Tuning a nanobody against an RsbRD N-terminal domain protein

A phenylalanine stands out at this site, a greasy ring on a helix otherwise crowded with glutamates. It belongs to our target, the RsbT co-antagonist protein RsbRD N-terminal domain-containing protein from a Deltaproteobacteria bacterium, and the sequence used may be just one domain of it. All the structures and binding effects here are computed predictions, and none has been measured.

Target sequence: MEDLVINELTAIKTMVIRWKEAYLRDAPLDGGGEFLVEEFREEVTSYVVPYVRRLFENKYLNEAEVSDFLGSCYLQVEELQNALEELEHSWLRIVDKG

Starting nanobody (VHH): QVQLVESGGGLVQAGGSLRLSCTASGRINGDYNMAWFRQAPGKEREFLATVLAISGKTYYMDSVKGRFTISRDKGKNTVYLQMDSLKPEDTAVYYCTARRIYNPGETYWGQGTQVTVSS

Predicted structure:
């Protein structure tokens, strides 16, 4: 993998991580943040996949490199979902203690 | 920068309907995820509904699903919330939000519009 391609993928991954962090800061405290997971998933799919697909089509990446990179980006979506579920569980404990 | 102005709030009897509008100072179609929130006195802000910029898919909280409908005006800078079968517990200030795609840290909020549902 060429150094220029590594730099581009690193920049994209950094951006996706920043997106996750921003979504988490915007999350409702009482739960109900599942719509943010869908926003984030849609943005990763619409921004990252076509770019990486183009790199594959132009022979800059092989199939394993595509799969590994996309997997690492979608892991961020899973991490947001898990974090939002934890917030919802914490909120439910507070309300139940009431 | 986007400025949002909500309108269409007011006093309505239980079972009635209202349509809220949110007008943006700039272009929103395709570029912003739009949502509605509300806040009743002494409560936290509550997400209600969103329409996604890219797909146009909509998502609703269970408490309003089937009663509220979010939509966008094609080629315009306006988002609507149609509210049917209103209940006294829907009384709140309603806020419109816009979140630019690919930049979730830039969420813009309107000033809000009051909705009061009498029993």
């Amino acid at each position: 993998m060429e150094d220029l391609v590594i730099n581009e993928l690193t920049a994209i991954k950094t951006m996706v991580i920043r997106w996750k962090e921003a979504y988490l800061r915007d999350a409702p405290l009482d739960g109900g943040g599942e719509f943010l997971v869908e926003e984030f998933r849609e943005e990763v799919t619409s921004y990252v996949v076509p770019y990486v697909r183009r790199l594959f089509e132009n022979k800059y990446l092989n199939e394993a490199e595509v799969s590994d990179f996309l997997g690492s980006c979608y892991l961020q979506v899973e991490e947001l979902q898990n974090a939002l579920e934890e917030l919802e569980h914490s909120w439910l404990r507070i309300v139940d203690k009431g | 920068q986007v400025q949002l102005v909500e309108s269409g709030g007011g006093l309505v009897q239980a079972g009635g309907s209202l349509r809220l509008s949110c007008t943006a100072s700039g272009r929103i179609n395709g570029d912003y995820n739009m949502a509605w929130f509300r806040q009743a006195p002494g409560k936290e802000r509550e997400f209600l509904a969103t329409v996604l910029a890219i797909s146009g898919k909509t998502y609703y909280m269970d408490s309003v699903k089937g009663r509220f409908t979010i939509s966008r005006d094609k080629g315009k800078n306006t988002v609507y919330l149609q509210m049917d079968s209103l209940k006294p517990e829907d009384t709140a200030v309603y806020y419109c939000t816009a979140r630019r795609i690919y930049n979730p840290g830039e969420t813009y909020w309107g000033q809000g519009t009051q909705v009061t549902v009498s029993s």

Numbering runs sequentially along each chain and follows no antibody scheme. In the starting model, the target's Phe35 lies against the binder's framework residues Phe37 and Phe47 and against Thr50 of CDR2. Further along CDR2, Leu52, Ile54 and Ser55 meet the target's Glu42. From CDR3, Arg99 forms salt bridges with the target's Asp26 and Glu39, while Tyr102 and Pro104 rest against its Trp19. Every mutation is in the binder, and each trial is built on, and compared with, the best design so far.

Trial 1 is p.Asn33Tyr + p.Pro104Trp, and predicted affinity decreases sharply. The binder's Asn33, in CDR1, originally hydrogen-bonds to the target's Glu39, and Pro104 fits against the target's Trp19, Ala22 and Tyr23. The variant has no reliable pose. Both replacements are much bulkier, and losing proline also frees the CDR3 backbone, so either could be responsible.

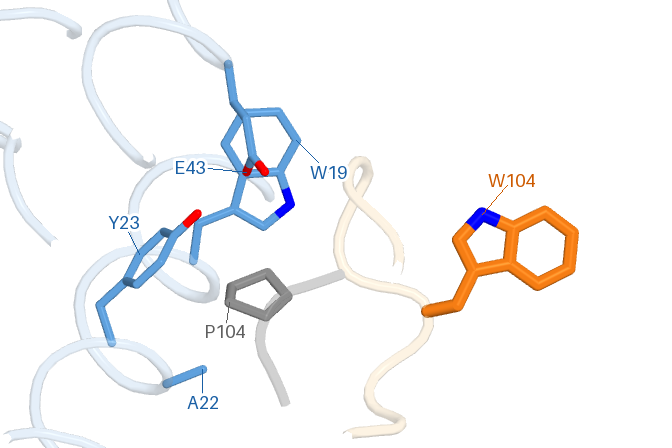
The p.Pro104Trp variant is laid onto the earlier pose near the target's Trp19, Ala22, Tyr23 and Glu43, with the old side chain gray, the new one orange and target residues blue. In every panel, a dashed line is a polar contact in that particular model; the text counts only contacts that most of the models share.

Trial 2, p.Thr50Arg, scores below the starting design. The arginine trades threonine's contact with the target's Phe35 for a salt bridge to Glu39. The binder's Tyr59 and Arg99 pick up contacts with Phe35 and Tyr23 respectively, but its Tyr102 loses a backbone hydrogen bond to Glu43 and its Pro104 leaves Tyr23. A positive charge looks natural on an acidic target, yet here it seems not to repay the disturbance to CDR3.

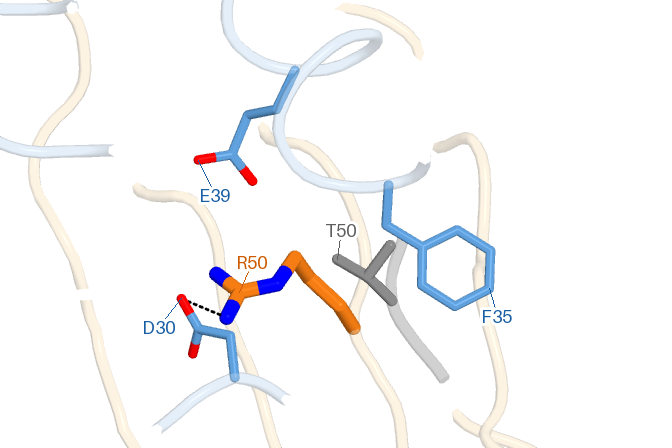
Position 50 with p.Thr50Arg is shown beside the target's Asp30, Phe35 and Glu39.

In trial 3, p.Thr50Leu + p.Leu52Asn is strongly disfavored by the calculation. These CDR2 positions had covered the target's Phe35 and, in the case of Leu52, its Glu39 and Glu42. Leucine beside a ring and an amide beside carboxylates are both chemically reasonable, but the model cannot place the complex with confidence, and the two effects cannot be separated.

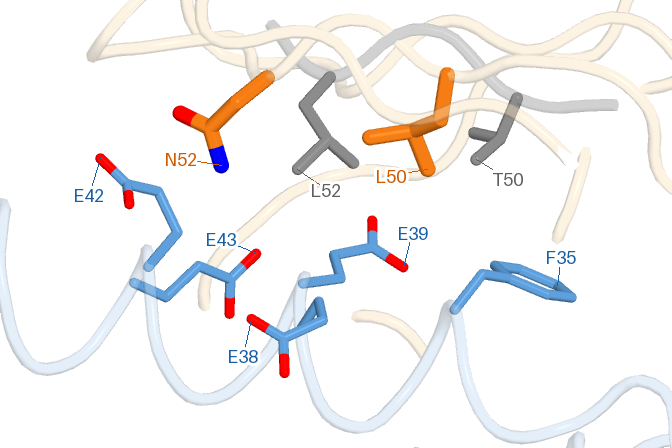
The p.Thr50Leu + p.Leu52Asn pair is shown with the target's Phe35, Glu38, Glu39, Glu42 and Glu43.

Trial 4 tests p.Leu52Ala, which ranks far lower than the start. Leucine lies along the target's Glu39 and Glu42, whereas alanine keeps no consistent contact. The binder's Ile54 and Ser55 also lose interactions with Glu42, and Pro104 loses the target's Ala22, although Thr50 gains a hydrogen bond to Glu39 and Tyr59 reaches Phe35. A methyl group can neither span these glutamates nor hydrogen-bond to them, which probably leaves CDR2 poorly anchored.

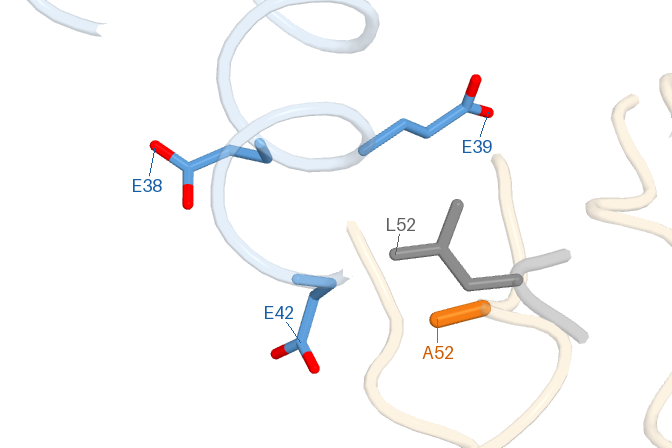
The p.Leu52Ala site is shown next to the target's Glu38, Glu39 and Glu42.

For trial 5, p.Ile101Asn + p.Thr107Val is expected to hurt binding badly. Within CDR3, Ile101 only grazes the target's Glu43, while Thr107 hydrogen-bonds to its Asp26. No dependable pose emerges. Valine has threonine's shape without the hydroxyl, so it cannot make that bond, but a polar residue at 101 might equally upset the loop.

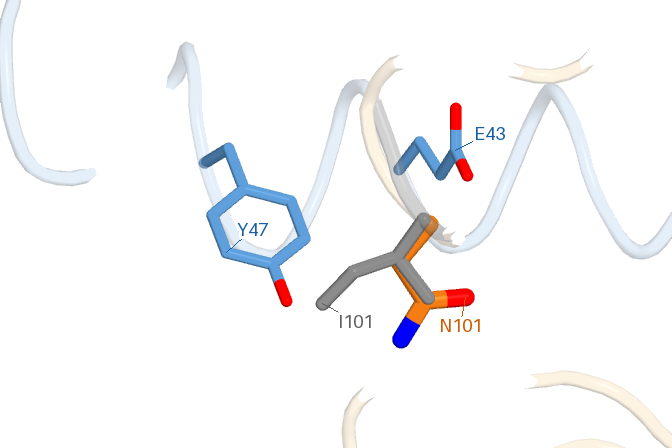
The p.Ile101Asn site appears with the target's Glu43 and Tyr47.

With p.Leu52Arg + p.Ser55Asn in trial 6, predicted affinity decreases. Arg52 lies along the target's Glu38, Glu39 and Glu42, forms a salt bridge to Glu42 and hydrogen-bonds to the backbone of Phe35. Asn55, however, hardly reaches Glu42, which serine held through both backbone and side chain. The binder's Ile54 shifts from Glu42 to Glu43, and Ile101 settles against Glu43 too. The lost serine bonds may outweigh the arginine's gains, though neither mutation is tested alone.

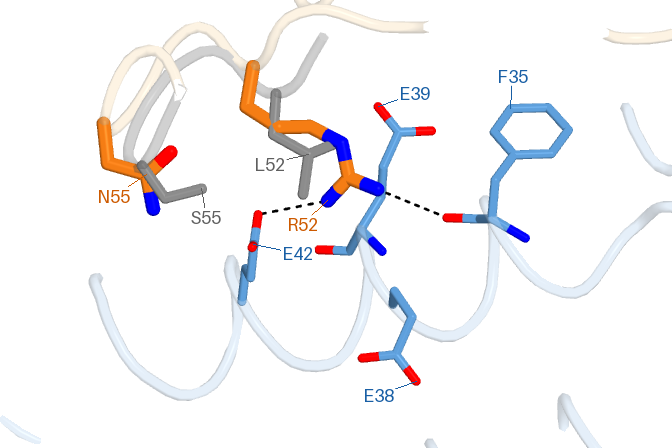
The p.Leu52Arg + p.Ser55Asn pair is drawn with the target's Phe35, Glu38, Glu39 and Glu42.

Trial 7 is p.Tyr102Phe, and it scores far below the starting design. The binder's Tyr102 nestles among the target's Trp19, Glu43 and Tyr47, bonding to Trp19 and Glu43 through its backbone and to Ser46 through its hydroxyl. Phenylalanine removes only that hydroxyl, yet the predicted pose becomes unreliable. I infer that the bond to Ser46 helps seat CDR3.

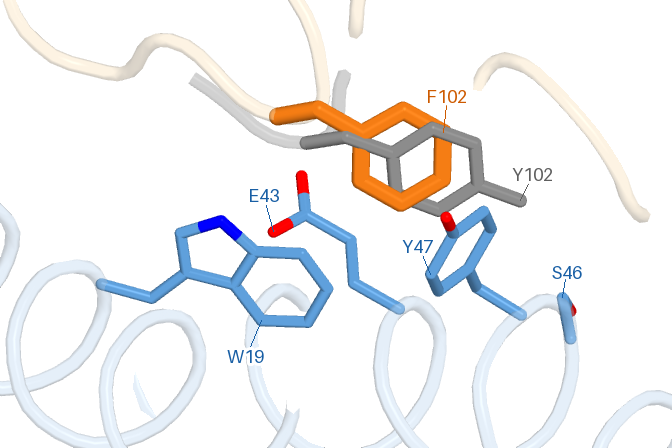
Position 102 with p.Tyr102Phe is shown among the target's Trp19, Glu43, Ser46 and Tyr47.

The mutation in trial 8, p.Tyr102His, is heavily disfavored by the calculation. Histidine still touches the target's Trp19, Glu43 and Tyr47, keeps the backbone bond to Glu43 and adds a side-chain bond to it. Gone are the bond to Ser46 and the backbone bond to Trp19. A polar ring is apparently not enough, perhaps because this one is too short to reach where the tyrosine hydroxyl does.

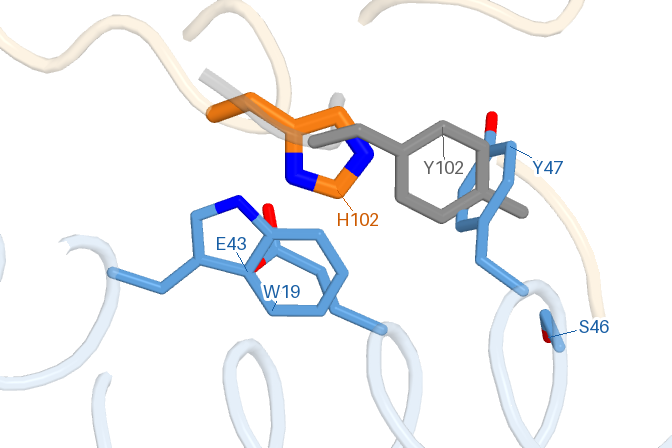
The p.Tyr102His change is drawn with the target's Trp19, Glu43, Ser46 and Tyr47.

Trial 9 combines p.Arg100Tyr + p.Pro104Leu and ranks lower than the start. Arg100 had only a marginal contact with the target's Glu43, while Pro104 sat against its Trp19, Ala22 and Tyr23. The binder now adopts a different pose, in which neither new residue holds a steady contact. Losing proline's rigidity or arginine's charge could each contribute to the move.

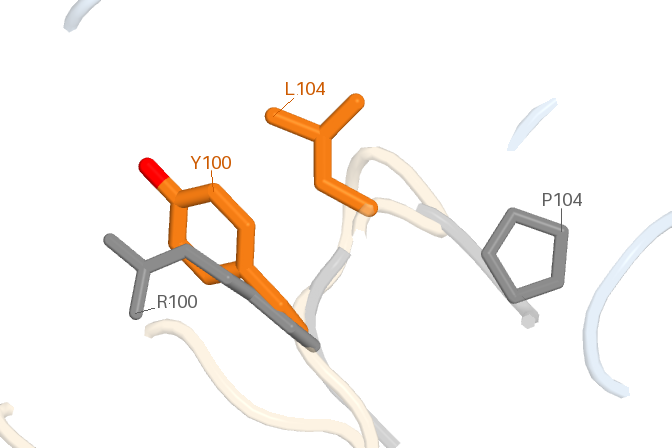
For p.Arg100Tyr + p.Pro104Leu, the old binder is laid onto the new pose, with no target residue close enough to draw.

In trial 10, p.Asn33Asp + p.Ser55Asn brings a steep decrease in predicted affinity. The original residues hydrogen-bond to the target's Glu39 and Glu42 respectively, and the variant cannot be placed reliably. Aspartate replaces a hydrogen-bond donor with a negative charge beside Glu39, so repulsion is plausible. Asn55 also featured in the decrease in trial 6 and may share the blame.

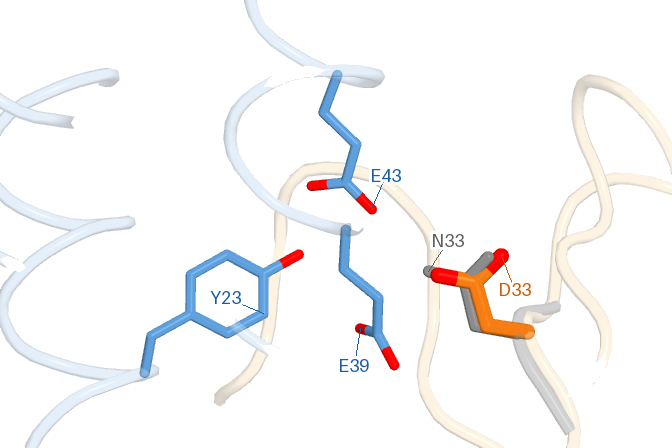
The p.Asn33Asp variant is laid onto the earlier pose near the target's Tyr23, Glu39 and Glu43.

Trial 11, p.Thr50Arg + p.Ile54Val, is expected to hurt binding considerably. Thr50 had touched the target's Phe35, and Ile54 its Glu42 and Ser46, but the new pose is too uncertain to read. Arg50 alone gave a milder decrease, which suggests that shortening residue 54 adds a cost, at least in this combination.

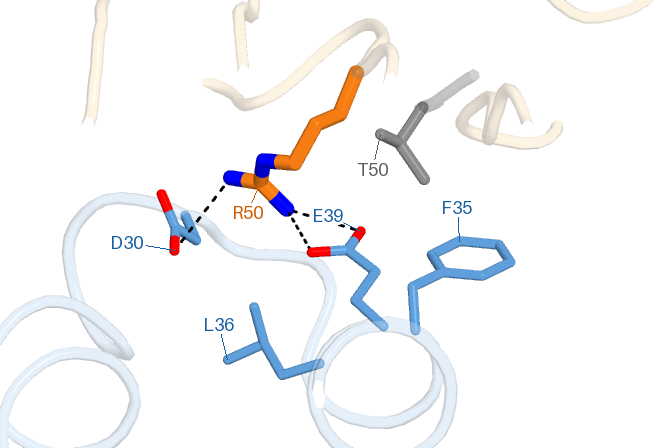
The p.Thr50Arg site is shown with the target's Asp30, Phe35, Leu36 and Glu39.

Trial 12 pairs p.Ser55Gly + p.Tyr102Val, and the result ranks much lower than the start. Glycine lacks the hydroxyl that bonds to the target's Glu42. Valine lacks both the ring that lies against its Trp19 and Tyr47 and the hydroxyl that reaches Ser46. There is no trustworthy pose, and given the earlier results at 102, the valine alone might account for that.

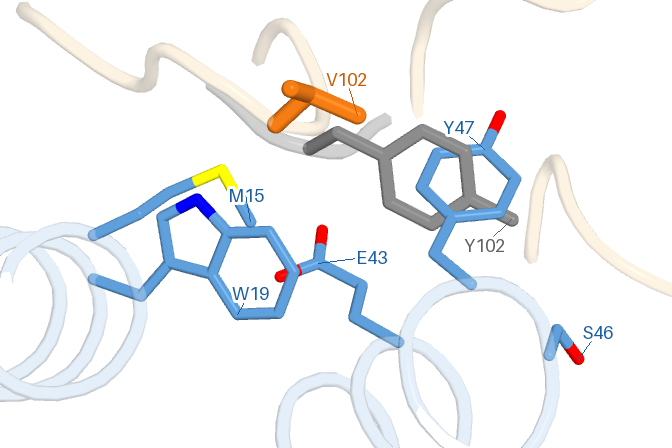
The p.Tyr102Val site is drawn among the target's Met15, Trp19, Glu43, Ser46 and Tyr47.

Trial 13 makes the single mutation p.Ile54Tyr, which scores well below the starting design, a large drop. Isoleucine rests on the target's Glu42 and Ser46, whereas tyrosine yields no convincing pose. A long, flat ring may fit poorly where a compact, branched side chain meets the helix.

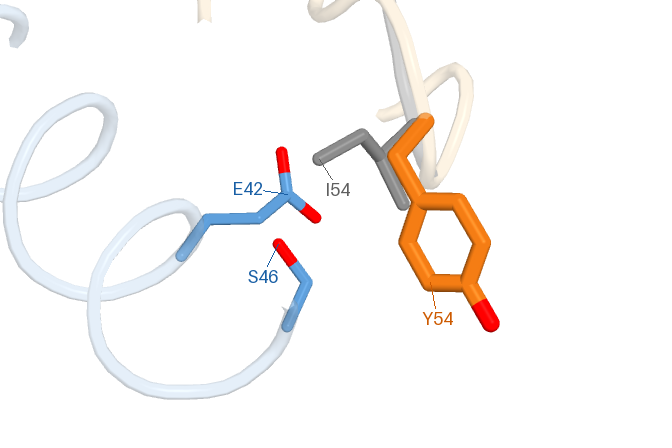
The p.Ile54Tyr variant is laid onto the earlier pose beside the target's Glu42 and Ser46.

Trial 14 is p.Gly105Ser, and predicted affinity increases. This CDR3 position only brushes the target's Ala22, before and after, so direct contact does not explain the gain. Elsewhere, the binder's Ile54 gains contact with the target's Glu43, and Arg99 with its Tyr23. Serine restricts the backbone more than glycine and may steady the loop. This variant becomes the best design so far, and Ser105 is carried forward.

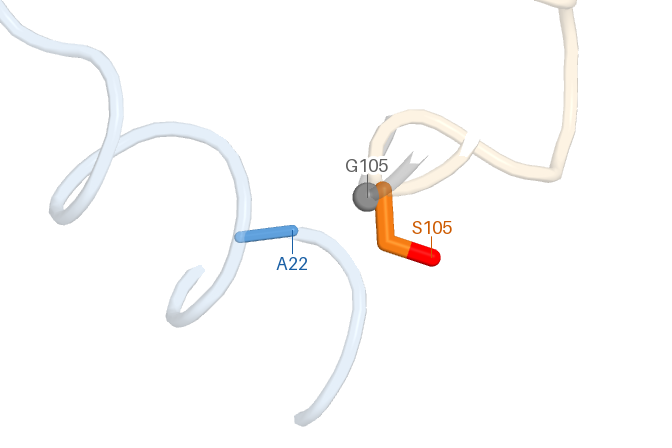
Position 105 with p.Gly105Ser is shown next to the target's Ala22.

In trial 15, p.Arg100Lys + p.Tyr102Phe ranks lower than the Ser105 design. Lys100 loses arginine's faint contact with the target's Glu43. Phe102 is placed this time and keeps tyrosine's ring contacts and backbone bonds, but not the bond to Ser46. The binder's Arg99 also loses its salt bridge to Asp26, Pro104 leaves Trp19, and Met61 leaves Gly32. New contacts from the binder's Asn33 and Ile101 to Glu43, and from Phe47 to Gly32, apparently do not compensate. This fits a role for the tyrosine hydroxyl, though the lysine may contribute.

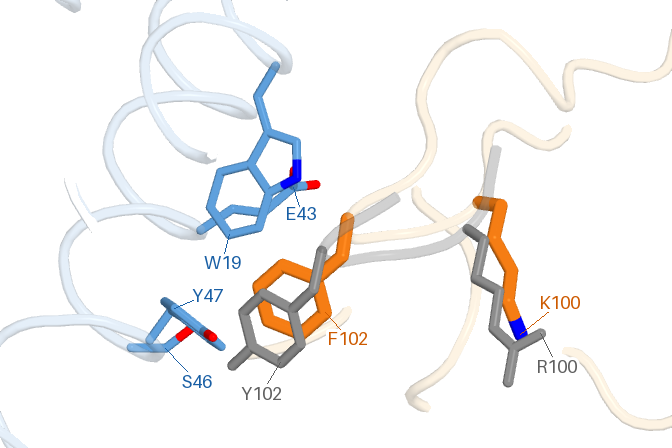
The p.Arg100Lys + p.Tyr102Phe variant is shown with the target's Trp19, Glu43, Ser46 and Tyr47.

Trial 16, p.Leu52Ser + p.Ile101Val, is favored by the calculation over the Ser105 design. Leucine, which in that model lies along the target's Glu38, Glu39 and Glu42, gives way to a serine that hydrogen-bonds to Glu42. Val101, like isoleucine, just skims Glu43. The binder's Glu44 gains contact with the target's Trp91, its Phe37 and Thr107 recover their contacts with Phe35 and Asp26, and its Tyr59 leaves Glu38. The hydroxyl could explain why serine fares differently from alanine, but the background differs and Val101 arrives with it, so the credit stays with the pair. Both mutations are carried forward.

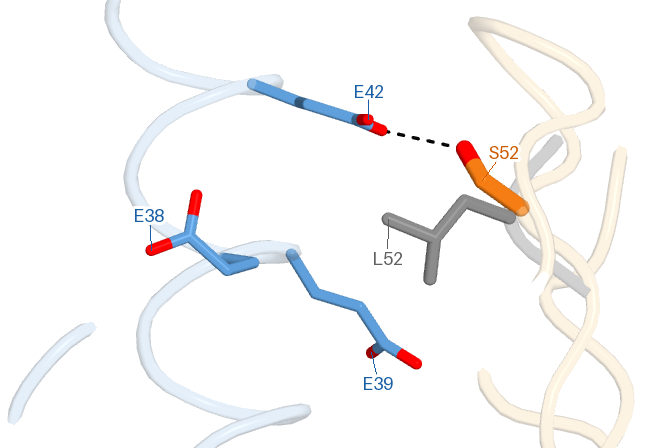
The p.Leu52Ser site is drawn beside the target's Glu38, Glu39 and Glu42.

With p.Ser52Gln in trial 17, predicted affinity is essentially unchanged. The longer side chain gives up the bond to the target's Glu42 and instead lies against Glu39 and hydrogen-bonds to it, while the binder's Ile54 loses contact with Glu42 and Glu43. It looks like an even trade, with either glutamate serving as a partner. The best design so far keeps Ser52.

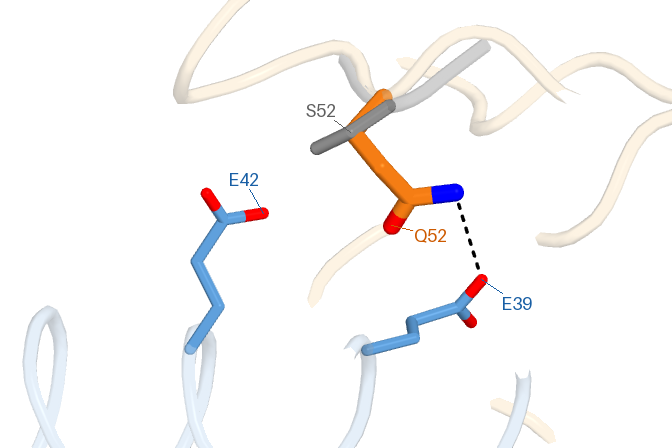
The p.Ser52Gln change is shown with the target's Glu39 and Glu42.

Trial 18 is p.Ser52Gly + p.Arg99His, which scores far below the best design so far. Ser52 had bonded to the target's Glu42, and Arg99 had bridged its Asp26 and Glu39 while leaning on Tyr23. The model finds no secure pose. Histidine is shorter and mostly neutral, so it is unlikely to span both acids, but glycine removes a hydrogen bond as well.

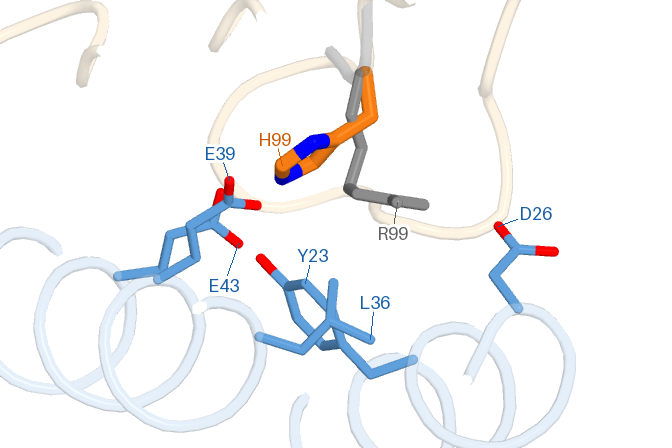
The p.Arg99His variant is laid onto the earlier pose among the target's Tyr23, Asp26, Leu36, Glu39 and Glu43.

In trial 19, p.Ser55Trp + p.Arg99Phe is expected to hurt binding severely. A bulky indole replaces the small hydroxyl bonded to the target's Glu42, and an uncharged ring replaces the arginine between its Asp26 and Glu39. The pose is again unresolved. Phenylalanine might suit the target's Tyr23, but it offers the acids no counter-charge, and either mutation could drive the drop.

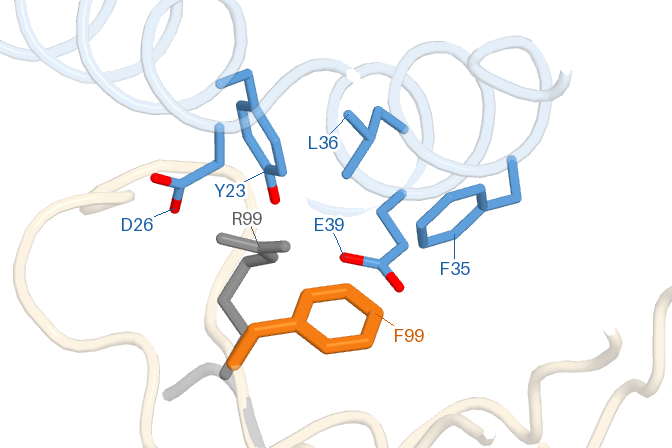
The p.Arg99Phe variant is laid onto the earlier pose near the target's Tyr23, Asp26, Phe35, Leu36 and Glu39.

The best design overall is the one from trial 16, carrying p.Leu52Ser + p.Ile101Val + p.Gly105Ser. It ranks far higher than the start in the calculation, and its interface is predicted with confidence.

Final nanobody: QVQLVESGGGLVQAGGSLRLSCTASGRINGDYNMAWFRQAPGKEREFLATVSAISGKTYYMDSVKGRFTISRDKGKNTVYLQMDSLKPEDTAVYYCTARRVYNPSETYWGQGTQVTVSS

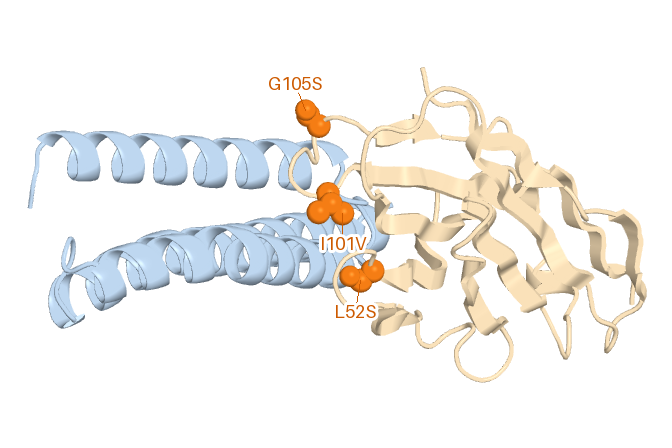
The whole final complex has the target in pale blue, the binder in pale orange and the side chains that differ from the start as orange spheres.

So what does this target want? The predictions favor tyrosine at binder position 102, with its ring against the target's Trp19 and Tyr47 and its hydroxyl at Ser46. They also favor keeping Arg99 between the target's Asp26 and Glu39, Pro104 against Trp19, Ala22 and Tyr23, Asn33 at Glu39 and Thr107 at Asp26, although these were only ever changed in pairs. The target's Phe35 is covered by the binder's Phe37, Phe47, Thr50 and Tyr59. Along the glutamate-rich helix, the calculation favors a neutral hydrogen-bond donor at 52 (serine or glutamine, alongside Val101), isoleucine at 54 and serine at 55, and in CDR3 it prefers serine to glycine at 105.

The predictions argue against alanine at 52, tyrosine at 54, any of the tested replacements for Tyr102 and, less certainly, an acid at 33 or bulky rings at the other close contacts. Nor do they reward adding arginine just because the surface is acidic, since the variants that gained a salt bridge at 50 or 52 still ranked lower.